Student: The target is an ArsR family transcriptional regulator from Alphaproteobacteria, and the binder is a nanobody.

The target sequence is: MRQAVTQEELEEAAGMFAALADPARLKILLRLGPGEMSVSDLTDALGEKLTTVSARLKVLYGARLVGRMRRGKQVFYHLADDHVMALVASAVDHACEDH

The starting nanobody is: EVQLVESGGGLVQPGGSLRLSCAASGRTSILKTMAWFRQAPGQEREFVAGINLASGTTLYADSVRGRFTNSRDNSKNTLYLQMNSLRAEDTAVYYCAASFLKLGRYYGDPELYFYWGQGTLVTVSS

Structure prediction before any mutation:
């Protein structure tokens, strides 16, 4: 018999939703849909300051919504997996439905 | 990743016809919406025609309704724009765009399309 969802699993899920509860962070996740981006690529795409985008990425990384890899002096971010893409897309699709 | 490549642009006389093609490749299964946009010199990118990939529902800008037809082949990997009764004001670079979102009423917002082709030039001139 499968055991119930653990308290730790519920807390991790709640933390992911807390990190998603911000339009600016949602925009970052949408921009990462096509593939990985550096912080400078994201600042150009969003029209935001580098320090602001970096702070938002830090929150998303801590919530395991994005991963990152270093390439030389630059760090590139990507969505953690397809589940993150599906989650964000479902929420935006729902919000964009008619009344 | 998704790549879009347009073709079929060129020079045509007013009243003439052209058919544009957009070949989609890569991870196309994630796509929910595709569309054509156009941009004339000195103007912002303008929605032309869109299609919901699941339902097949097509939408058109008022300026092209009745003259342009959006369609796709059976594979769903190629989007076509049949342009008839072309006018000088249709002169623009035409872009194929795609989204992993359904978009609903926001189908005309280019910021919600995350994959773009390089564009194909259509010139309508006598």
């Amino acid at each position: 018999m499968r055991q119930a969802v653990t308290q730790e699993e519920l807390e991790e899920a709640a933390g992911m939703f807390a990190a998603l509860a911000d339009p600016a962070r949602l925009k970052i996740l949408l921009r990462l849909g096509p593939g990985e981006m550096s912080v400078s690529d994201l600042t150009d795409a969003l029209g935001e300051k580098l320090t602001t985008v970096s702070a938002r990425l830090k929150v998303l990384y801590g919530a395991r919504l994005v991963g990152r890899m270093r390439r030389g002096k630059q760090v590139f971010y990507h969505l953690a997996d397809d589940h993150v893409m599906a989650l964000v897309a479902s929420a935006v699709d729902h919000a964009c439905e008619d009344h | 990743e998704v790549q879009l490549v347009e073709s079929g642009g060129g020079l045509v006389q007013p009243g003439g016809s052209l058919r544009l093609s957009c070949a989609a490749s890569g991870r196309t299964s994630i796509l929910k919406t595709m569309a054509w946009f156009r941009q004339a010199p000195g103007q912002e990118r303008e929605f032309v025609a869109g299609i919901n990939l699941a339902s097949g529902t097509t939408l058109y800008a008022d300026s092209v309704r009745g003259r342009f037809t959006n369609s796709r082949d059976n594979s769903k990997n190629t989007l076509y724009l049949q342009m008839n009764s072309l006018r000088a004001e249709d002169t623009a670079v035409y872009y194929c765009a795609a989204s992993f979102l359904k978009l609903g009423r926001y189908y005309g917002d280019p910021e919600l399309y995350f994959y773009w082709g390089q564009g194909t030039l259509v010139t309508v001139s006598s």

Where is the site?

Tutor: On helices and adjoining loops, around target Leu30 to Pro34 and Asp82 to Asp98, where nonpolar patches lie among mostly acidic charges. The structures are modelled, and every effect on binding is computed from them, not measured. Numbering is sequential along each chain, not an antibody scheme. We'll call the best design so far the reference.

Student: In the binder's CDR3 loop, Leu101 rests against target Leu30, Ala89 and Val92, while Leu103 grazes target Asp93 and Cys96. Is Leu101Met + Leu103Phe positive, negative or null for affinity?

Tutor: Strongly negative, by prediction. The mutant has no reliable placement on the target. Leucine's branched shape may suit that nonpolar patch, but either edit could be responsible.

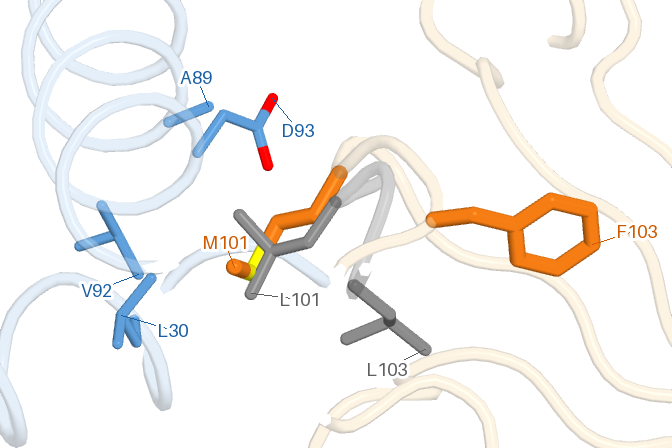
Leu101Met + Leu103Phe near target Leu30, Ala89, Val92 and Asp93, with old side chains gray, new ones orange and target residues blue. Here and below, any dashes link polar atoms that lie close in one sampled model; the description keeps to bonds found in a majority of the models.

Student: Binder Ile30, in CDR1, just reaches target Met85, and Tyr115, in CDR3, lies against target Pro34. Would swapping the reference for Ile30Leu + Tyr115Val improve our hit?

Tutor: Yes, a predicted improvement, and both edits carry forward. Binder Leu30 settles against target Asp82 and Met85, while Val115 keeps the proline contact. Binder Phe100 also gains target Pro34 and loses target Leu30. Fuller CDR1 packing or the rearrangement around the proline could explain the gain.

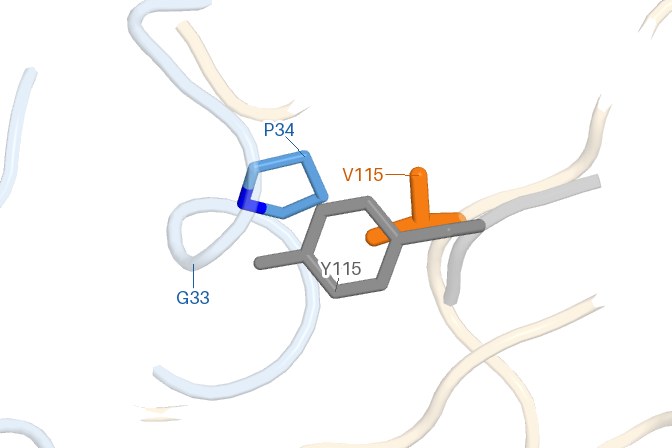
Tyr115Val beside target Gly33 and Pro34.

Student: In CDR3, Phe100 covers target Gly33, Pro34 and Met85, and Lys102 leans on target Asp93, with a backbone hydrogen bond to it. Does Phe100Tyr + Lys102Leu bind less well than the reference?

Tutor: Yes, far less well in the prediction. Those contacts survive, and Tyr100 even adds a hydrogen bond to the target's Gly33 backbone, so contacts don't explain it. Losing a positive charge near an acidic surface is one possibility.

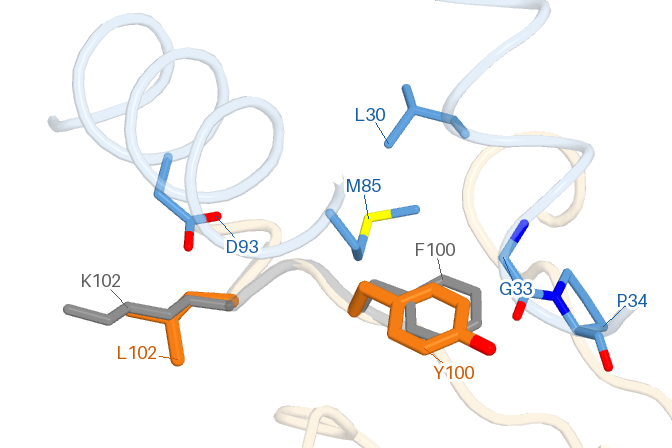
Phe100Tyr + Lys102Leu with target Gly33, Pro34, Met85 and Asp93.

Student: Lys32 in CDR1 forms a salt bridge with target Asp93, and Phe114 in CDR3 touches target Leu30. If built, would Lys32Thr + Phe114Ile beat the reference?

Tutor: Probably not; it's predicted to fall far short. No convincing complex emerges. Threonine cannot supply the charge pair and isoleucine lacks the broad ring, so both may contribute.

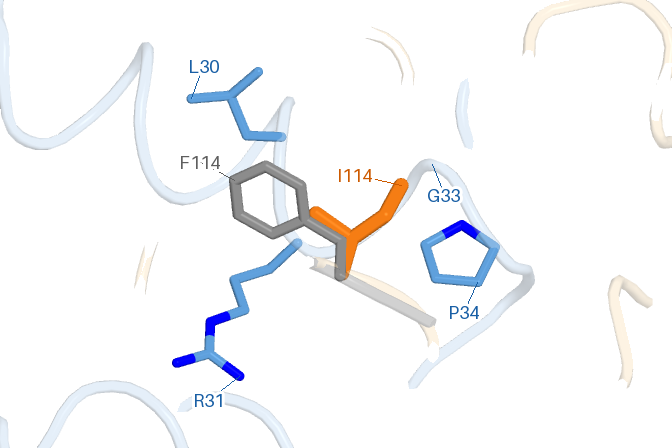
Phe114Ile near target Leu30, Arg31 and Pro34.

Student: Arg27 in CDR1 pairs with target Asp82, and binder Leu101 sits on target Ala89 and Val92. Would Arg27Met + Leu101Tyr make a stronger or weaker binder?

Tutor: Much weaker, as computed, with no dependable binding geometry. Methionine gives up the salt bridge, and tyrosine may be too bulky or polar for that small nonpolar patch.

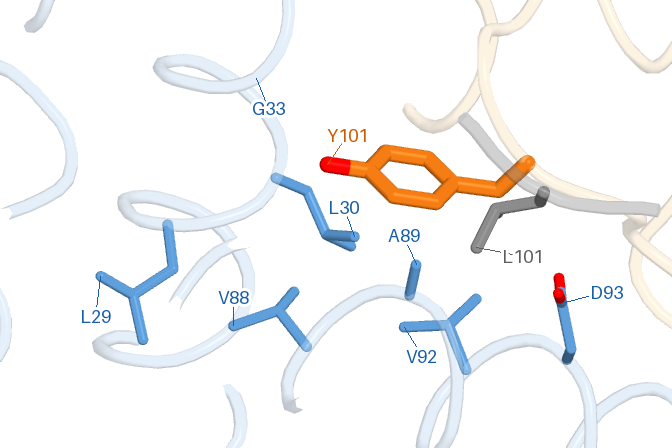
Leu101Tyr among target Leu30, Ala89, Val92 and Asp93.

Student: Binder Leu30 contacts target Asp82 and Met85, and Glu111 in CDR3 makes a salt bridge to target Arg31. How would you rate Leu30Glu + Glu111Thr for affinity?

Tutor: Negative, with a large predicted loss. Glu30 only skims target Asp82 and Ala86, and Thr111 hardly reaches target Arg31. Putting an acid beside an aspartate probably compounds the lost packing and salt bridge.

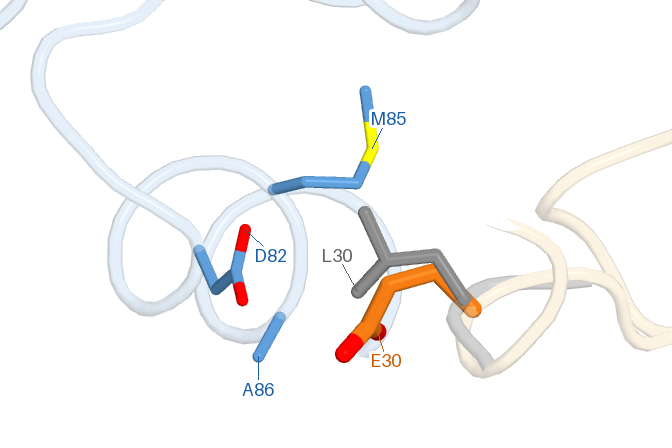
Leu30Glu beside target Asp82, Met85 and Ala86.

Student: Binder Lys102 has its backbone hydrogen bond to target Asp93, and Phe114 meets target Leu30. Would moving to Lys102Asn + Phe114Ser be an improvement?

Tutor: No, a major predicted setback. The mutant's position is too uncertain to read contacts from. Serine removes most of a nonpolar surface and asparagine removes a positive charge, and either could matter.

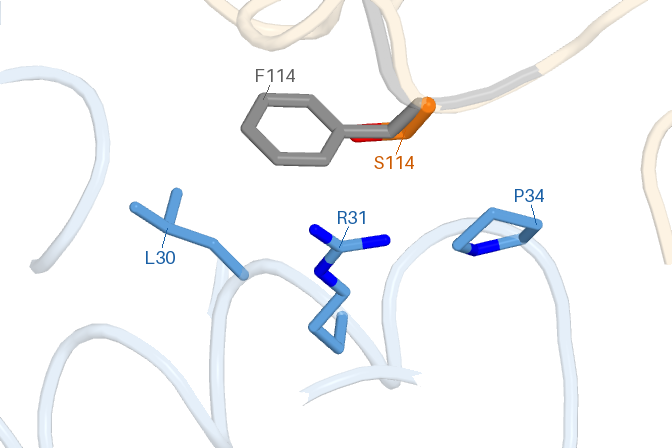
Phe114Ser with target Leu30, Arg31 and Pro34.

Student: Ala54 in CDR2 has no consistent target contact, and binder Val115 touches target Pro34. Does Ala54Ser + Val115Tyr bind less well than the reference?

Tutor: Yes, it's expected to bind far less well. The restored tyrosine still meets the proline, but binder Phe100 trades target Pro34 for target Leu30 again, and binder Leu30 loses target Asp82. That reversal suggests a small residue at 115 lets other side chains seat better, though the serine could play a part.

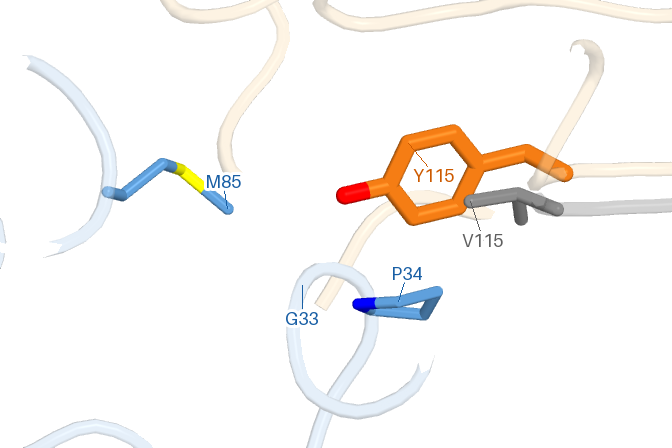
Val115Tyr near target Gly33, Pro34 and Met85.

Student: Binder Leu30 lies on target Asp82 and Met85, and Phe100 on target Gly33, Pro34 and Met85. Assuming Leu30Ile + Phe100Tyr were built, would it beat the reference?

Tutor: Probably not; the prediction puts it far behind, without a trustworthy bound arrangement. Both original side chains touch the same methionine, so reshaping them together may disturb shared packing.

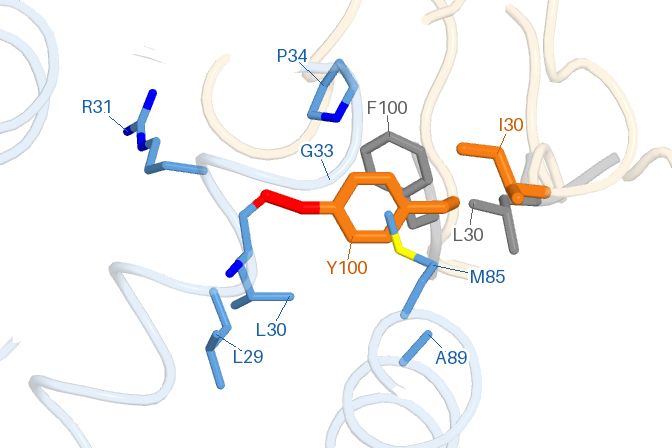
Leu30Ile + Phe100Tyr with target Gly33, Pro34 and Met85.

Student: Binder Arg27 bridges to target Asp82, and Tyr106 in CDR3 rests on target Cys96. Would you call Arg27Met + Tyr106Phe stronger or weaker?

Tutor: Predicted to be much weaker, with no clear docking position. Both mutants carrying Arg27Met fare badly, hinting that the salt bridge matters, but neither isolates it.

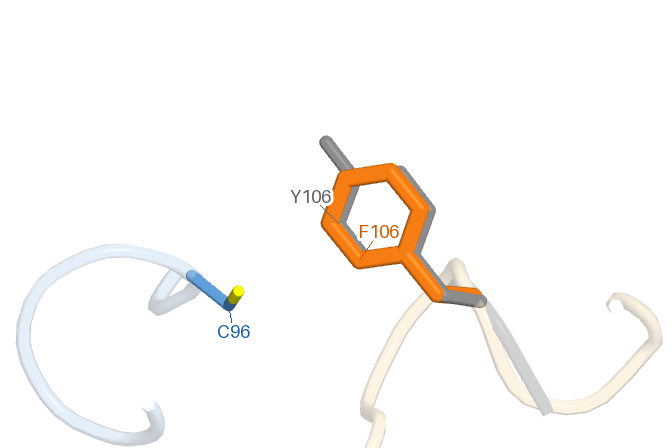
Tyr106Phe beside target Cys96.

Student: Take binder Tyr106, on target Cys96, together with Phe114, on target Leu30. Is Tyr106Trp + Phe114Trp positive, negative or null?

Tutor: Heavily negative for computed affinity. The interface is left unresolved. Both positions stay aromatic, so tryptophan's larger double ring may fit poorly at one or both.

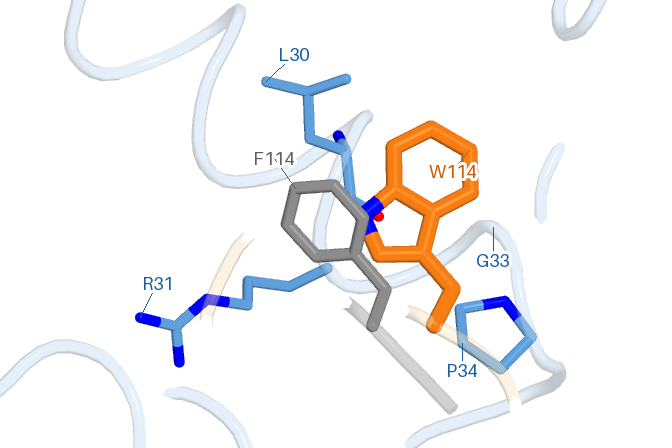
Phe114Trp near target Leu30, Arg31 and Pro34.

Student: Binder Phe100 spans target Gly33, Pro34 and Met85, while Tyr106 covers target Cys96. Would replacing the reference with Phe100Lys + Tyr106Lys improve our hit?

Tutor: No, a large setback is expected, and no credible complex forms in the model. Although the site has many acids, these rings meet uncharged residues, where a flexible, charged lysine is probably a poor substitute.

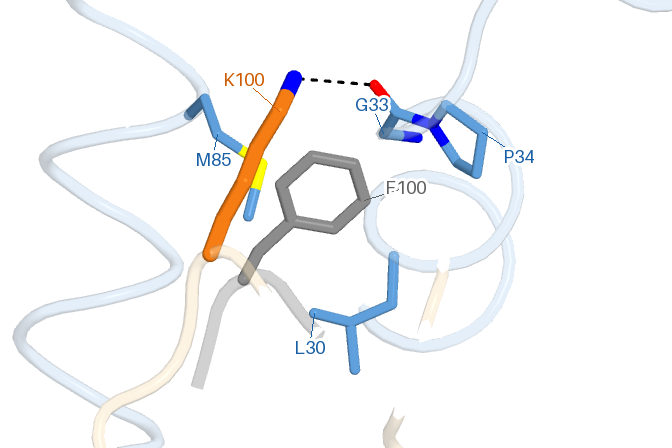
Phe100Lys among target Leu30, Gly33, Pro34 and Met85.

Student: With binder Phe100 on that same patch and Lys102 against target Asp93, does Phe100Leu + Lys102Arg bind less well?

Tutor: Yes, far less well by prediction, and its placement is uncertain. Position 100 stays nonpolar and 102 stays positive, which suggests that shape also matters at one or both.

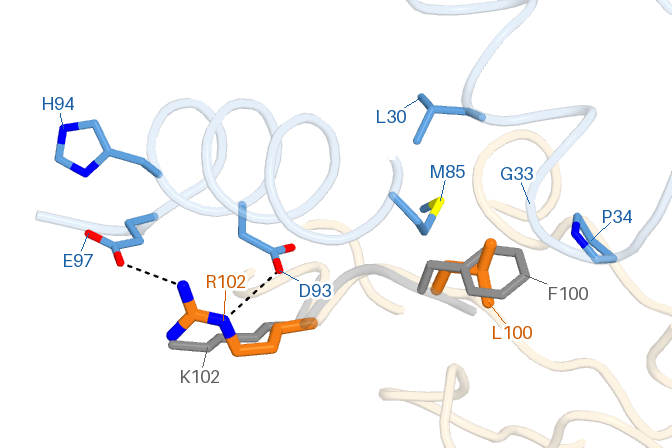
Phe100Leu + Lys102Arg with target Gly33, Pro34, Met85, Asp93 and Glu97.

Student: Gly104 in CDR3 makes no lasting target contact, and binder Phe114 touches target Leu30. If Gly104Phe + Phe114Tyr were built, would it beat the reference?

Tutor: Most likely, yes; it's predicted to bind better and becomes the reference. Phe104 lies across target Asp93, Cys96 and Glu97, and Tyr114 reaches target Arg31 and Pro34 as well as Leu30. A ring replacing glycine plausibly buries unused surface, while tyrosine preserves the single ring at 114. Neither edit can take sole credit.

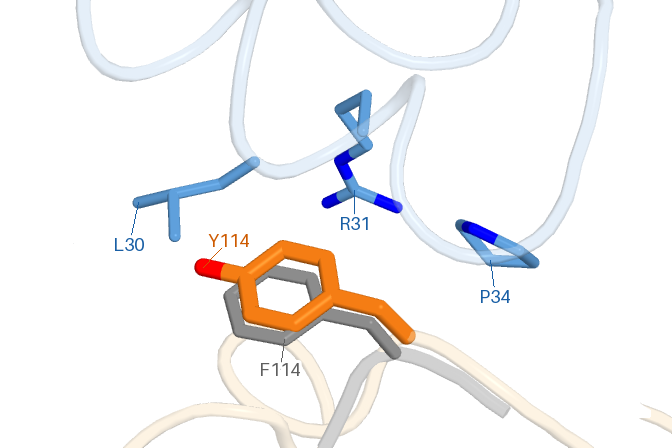
Phe114Tyr beside target Leu30, Arg31 and Pro34.

Student: Binder Leu30 touches target Asp82 and Met85. Arg105 in CDR3 hydrogen-bonds to the target's Cys96 backbone and pairs with its Asp98. Is Leu30Ile + Arg105His stronger or weaker?

Tutor: Weaker, as modelled. Ile30 keeps the same partners, but His105 only brushes target Cys96 and His99, and binder Tyr114 loses target Pro34. The likeliest explanation is that histidine, shorter and mostly neutral, cannot reproduce arginine's bonds, though isoleucine may contribute.

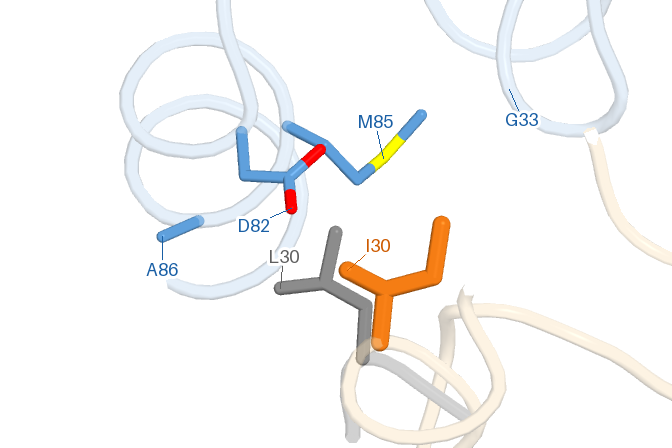
Leu30Ile near target Asp82, Met85 and Ala86.

Student: Binder Lys102 sits against target Asp93, and Glu111 pairs with target Arg31. How do you rate Lys102Asp + Glu111Tyr for affinity?

Tutor: Sharply negative in the prediction, with no well-defined binding mode. The new aspartate probably repels target Asp93, and tyrosine cannot replace the salt bridge.

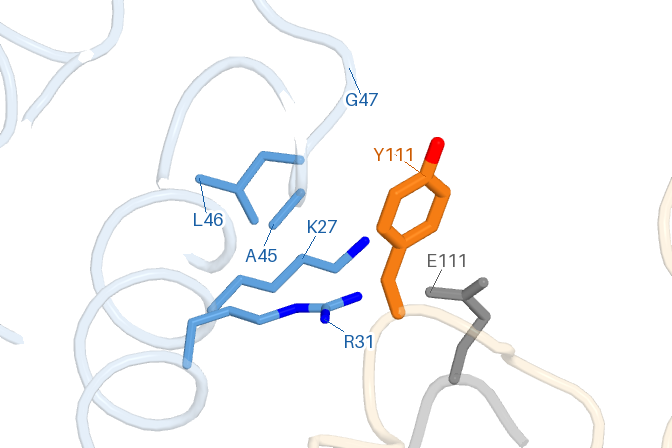
Glu111Tyr with target Lys27, Arg31 and Leu46.

Student: Gly108 and Pro110, both in CDR3, have no regular contact with the target. Would swapping to Gly108Arg + Pro110Thr improve our hit?

Tutor: Yes, a computed improvement, so this mutant is now the reference. Neither new side chain holds a target contact, although Val2 in the binder's framework now meets target Pro34. Direct contacts don't explain the gain; a changed loop shape or extra positive charge might.

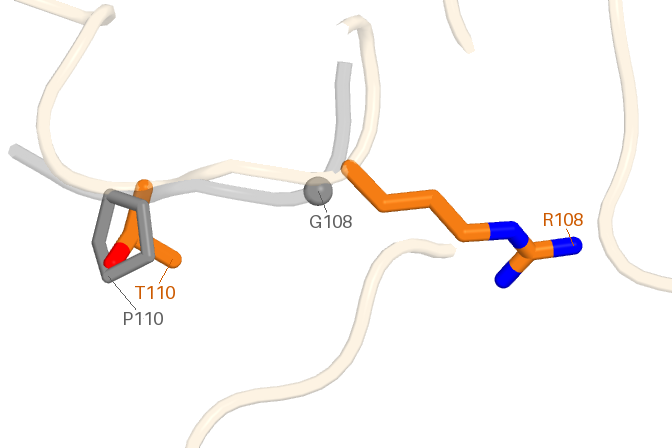
Gly108Arg + Pro110Thr, with no target residue near enough to appear.

Student: Binder Leu30 still rests on target Asp82 and Met85, and Tyr106 on target Cys96. Would Leu30Phe + Tyr106Phe, once built, beat the reference?

Tutor: Probably not; it's expected to fall far short. Both new rings keep the same partners, so the contacts leave this unexplained. Extra bulk at 30 or the missing hydroxyl at 106 could be responsible.

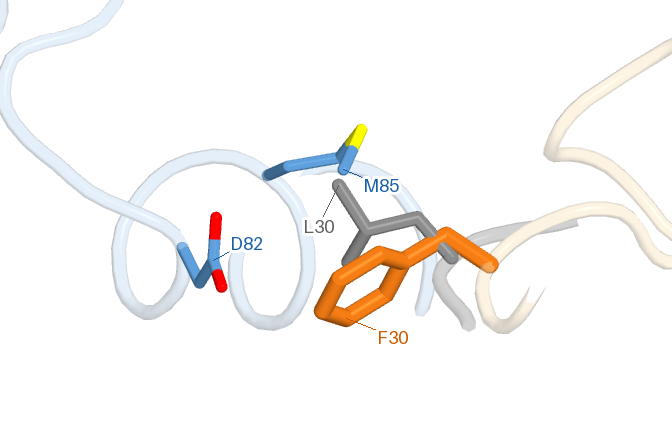
Leu30Phe beside target Asp82 and Met85.

Student: Which design is best overall?

Tutor: The one carrying Ile30Leu + Gly104Phe + Gly108Arg + Pro110Thr + Phe114Tyr + Tyr115Val. It's predicted to bind far better than the start, with moderate confidence in the modelled interface.

Its sequence is: EVQLVESGGGLVQPGGSLRLSCAASGRTSLLKTMAWFRQAPGQEREFVAGINLASGTTLYADSVRGRFTNSRDNSKNTLYLQMNSLRAEDTAVYYCAASFLKLFRYYRDTELYYVWGQGTLVTVSS

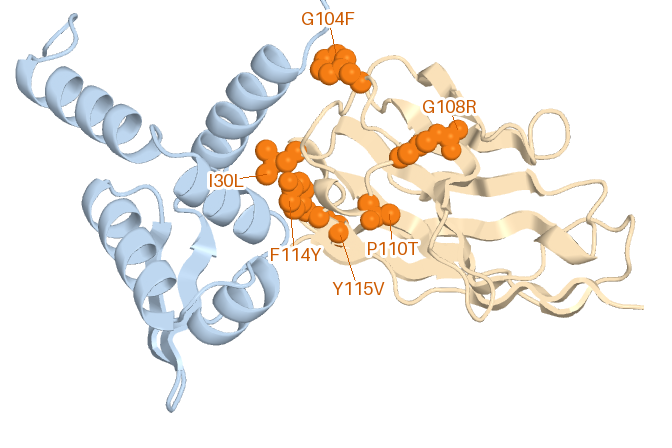
The whole final complex, with the target pale blue, the binder pale orange and side chains that differ from the start as orange spheres.

Student: So what does this target want from a binder?

Tutor: The predictions favor closely fitted packing, mostly from CDR3. That means binder Phe100 over target Gly33, Pro34 and Met85, Leu101 against target Leu30, Ala89 and Val92, and Phe104 and Tyr106 around target Cys96. Near target Pro34, they favor a single aromatic ring at binder 114 and a small valine at 115. In CDR1, leucine at 30 seems to suit target Met85 best.

They also favor complementary charges around that packing: binder Arg27, Lys32 and Arg105 pair with target Asp82, Asp93 and Asp98 respectively, and binder Glu111 with target Arg31. Binder Lys102 looks worth keeping, since every mutant replacing it fares badly, even with arginine. Loop positions without direct contact, such as binder 108 and 110, can matter too.

Because the edits come in pairs, each single-position preference is an inference. Within that limit, the predictions argue against removing salt bridges, placing acids beside the target's aspartates, trading packing rings for small or charged residues, and adding bulk at binder 30 or 101, where leucine already fits.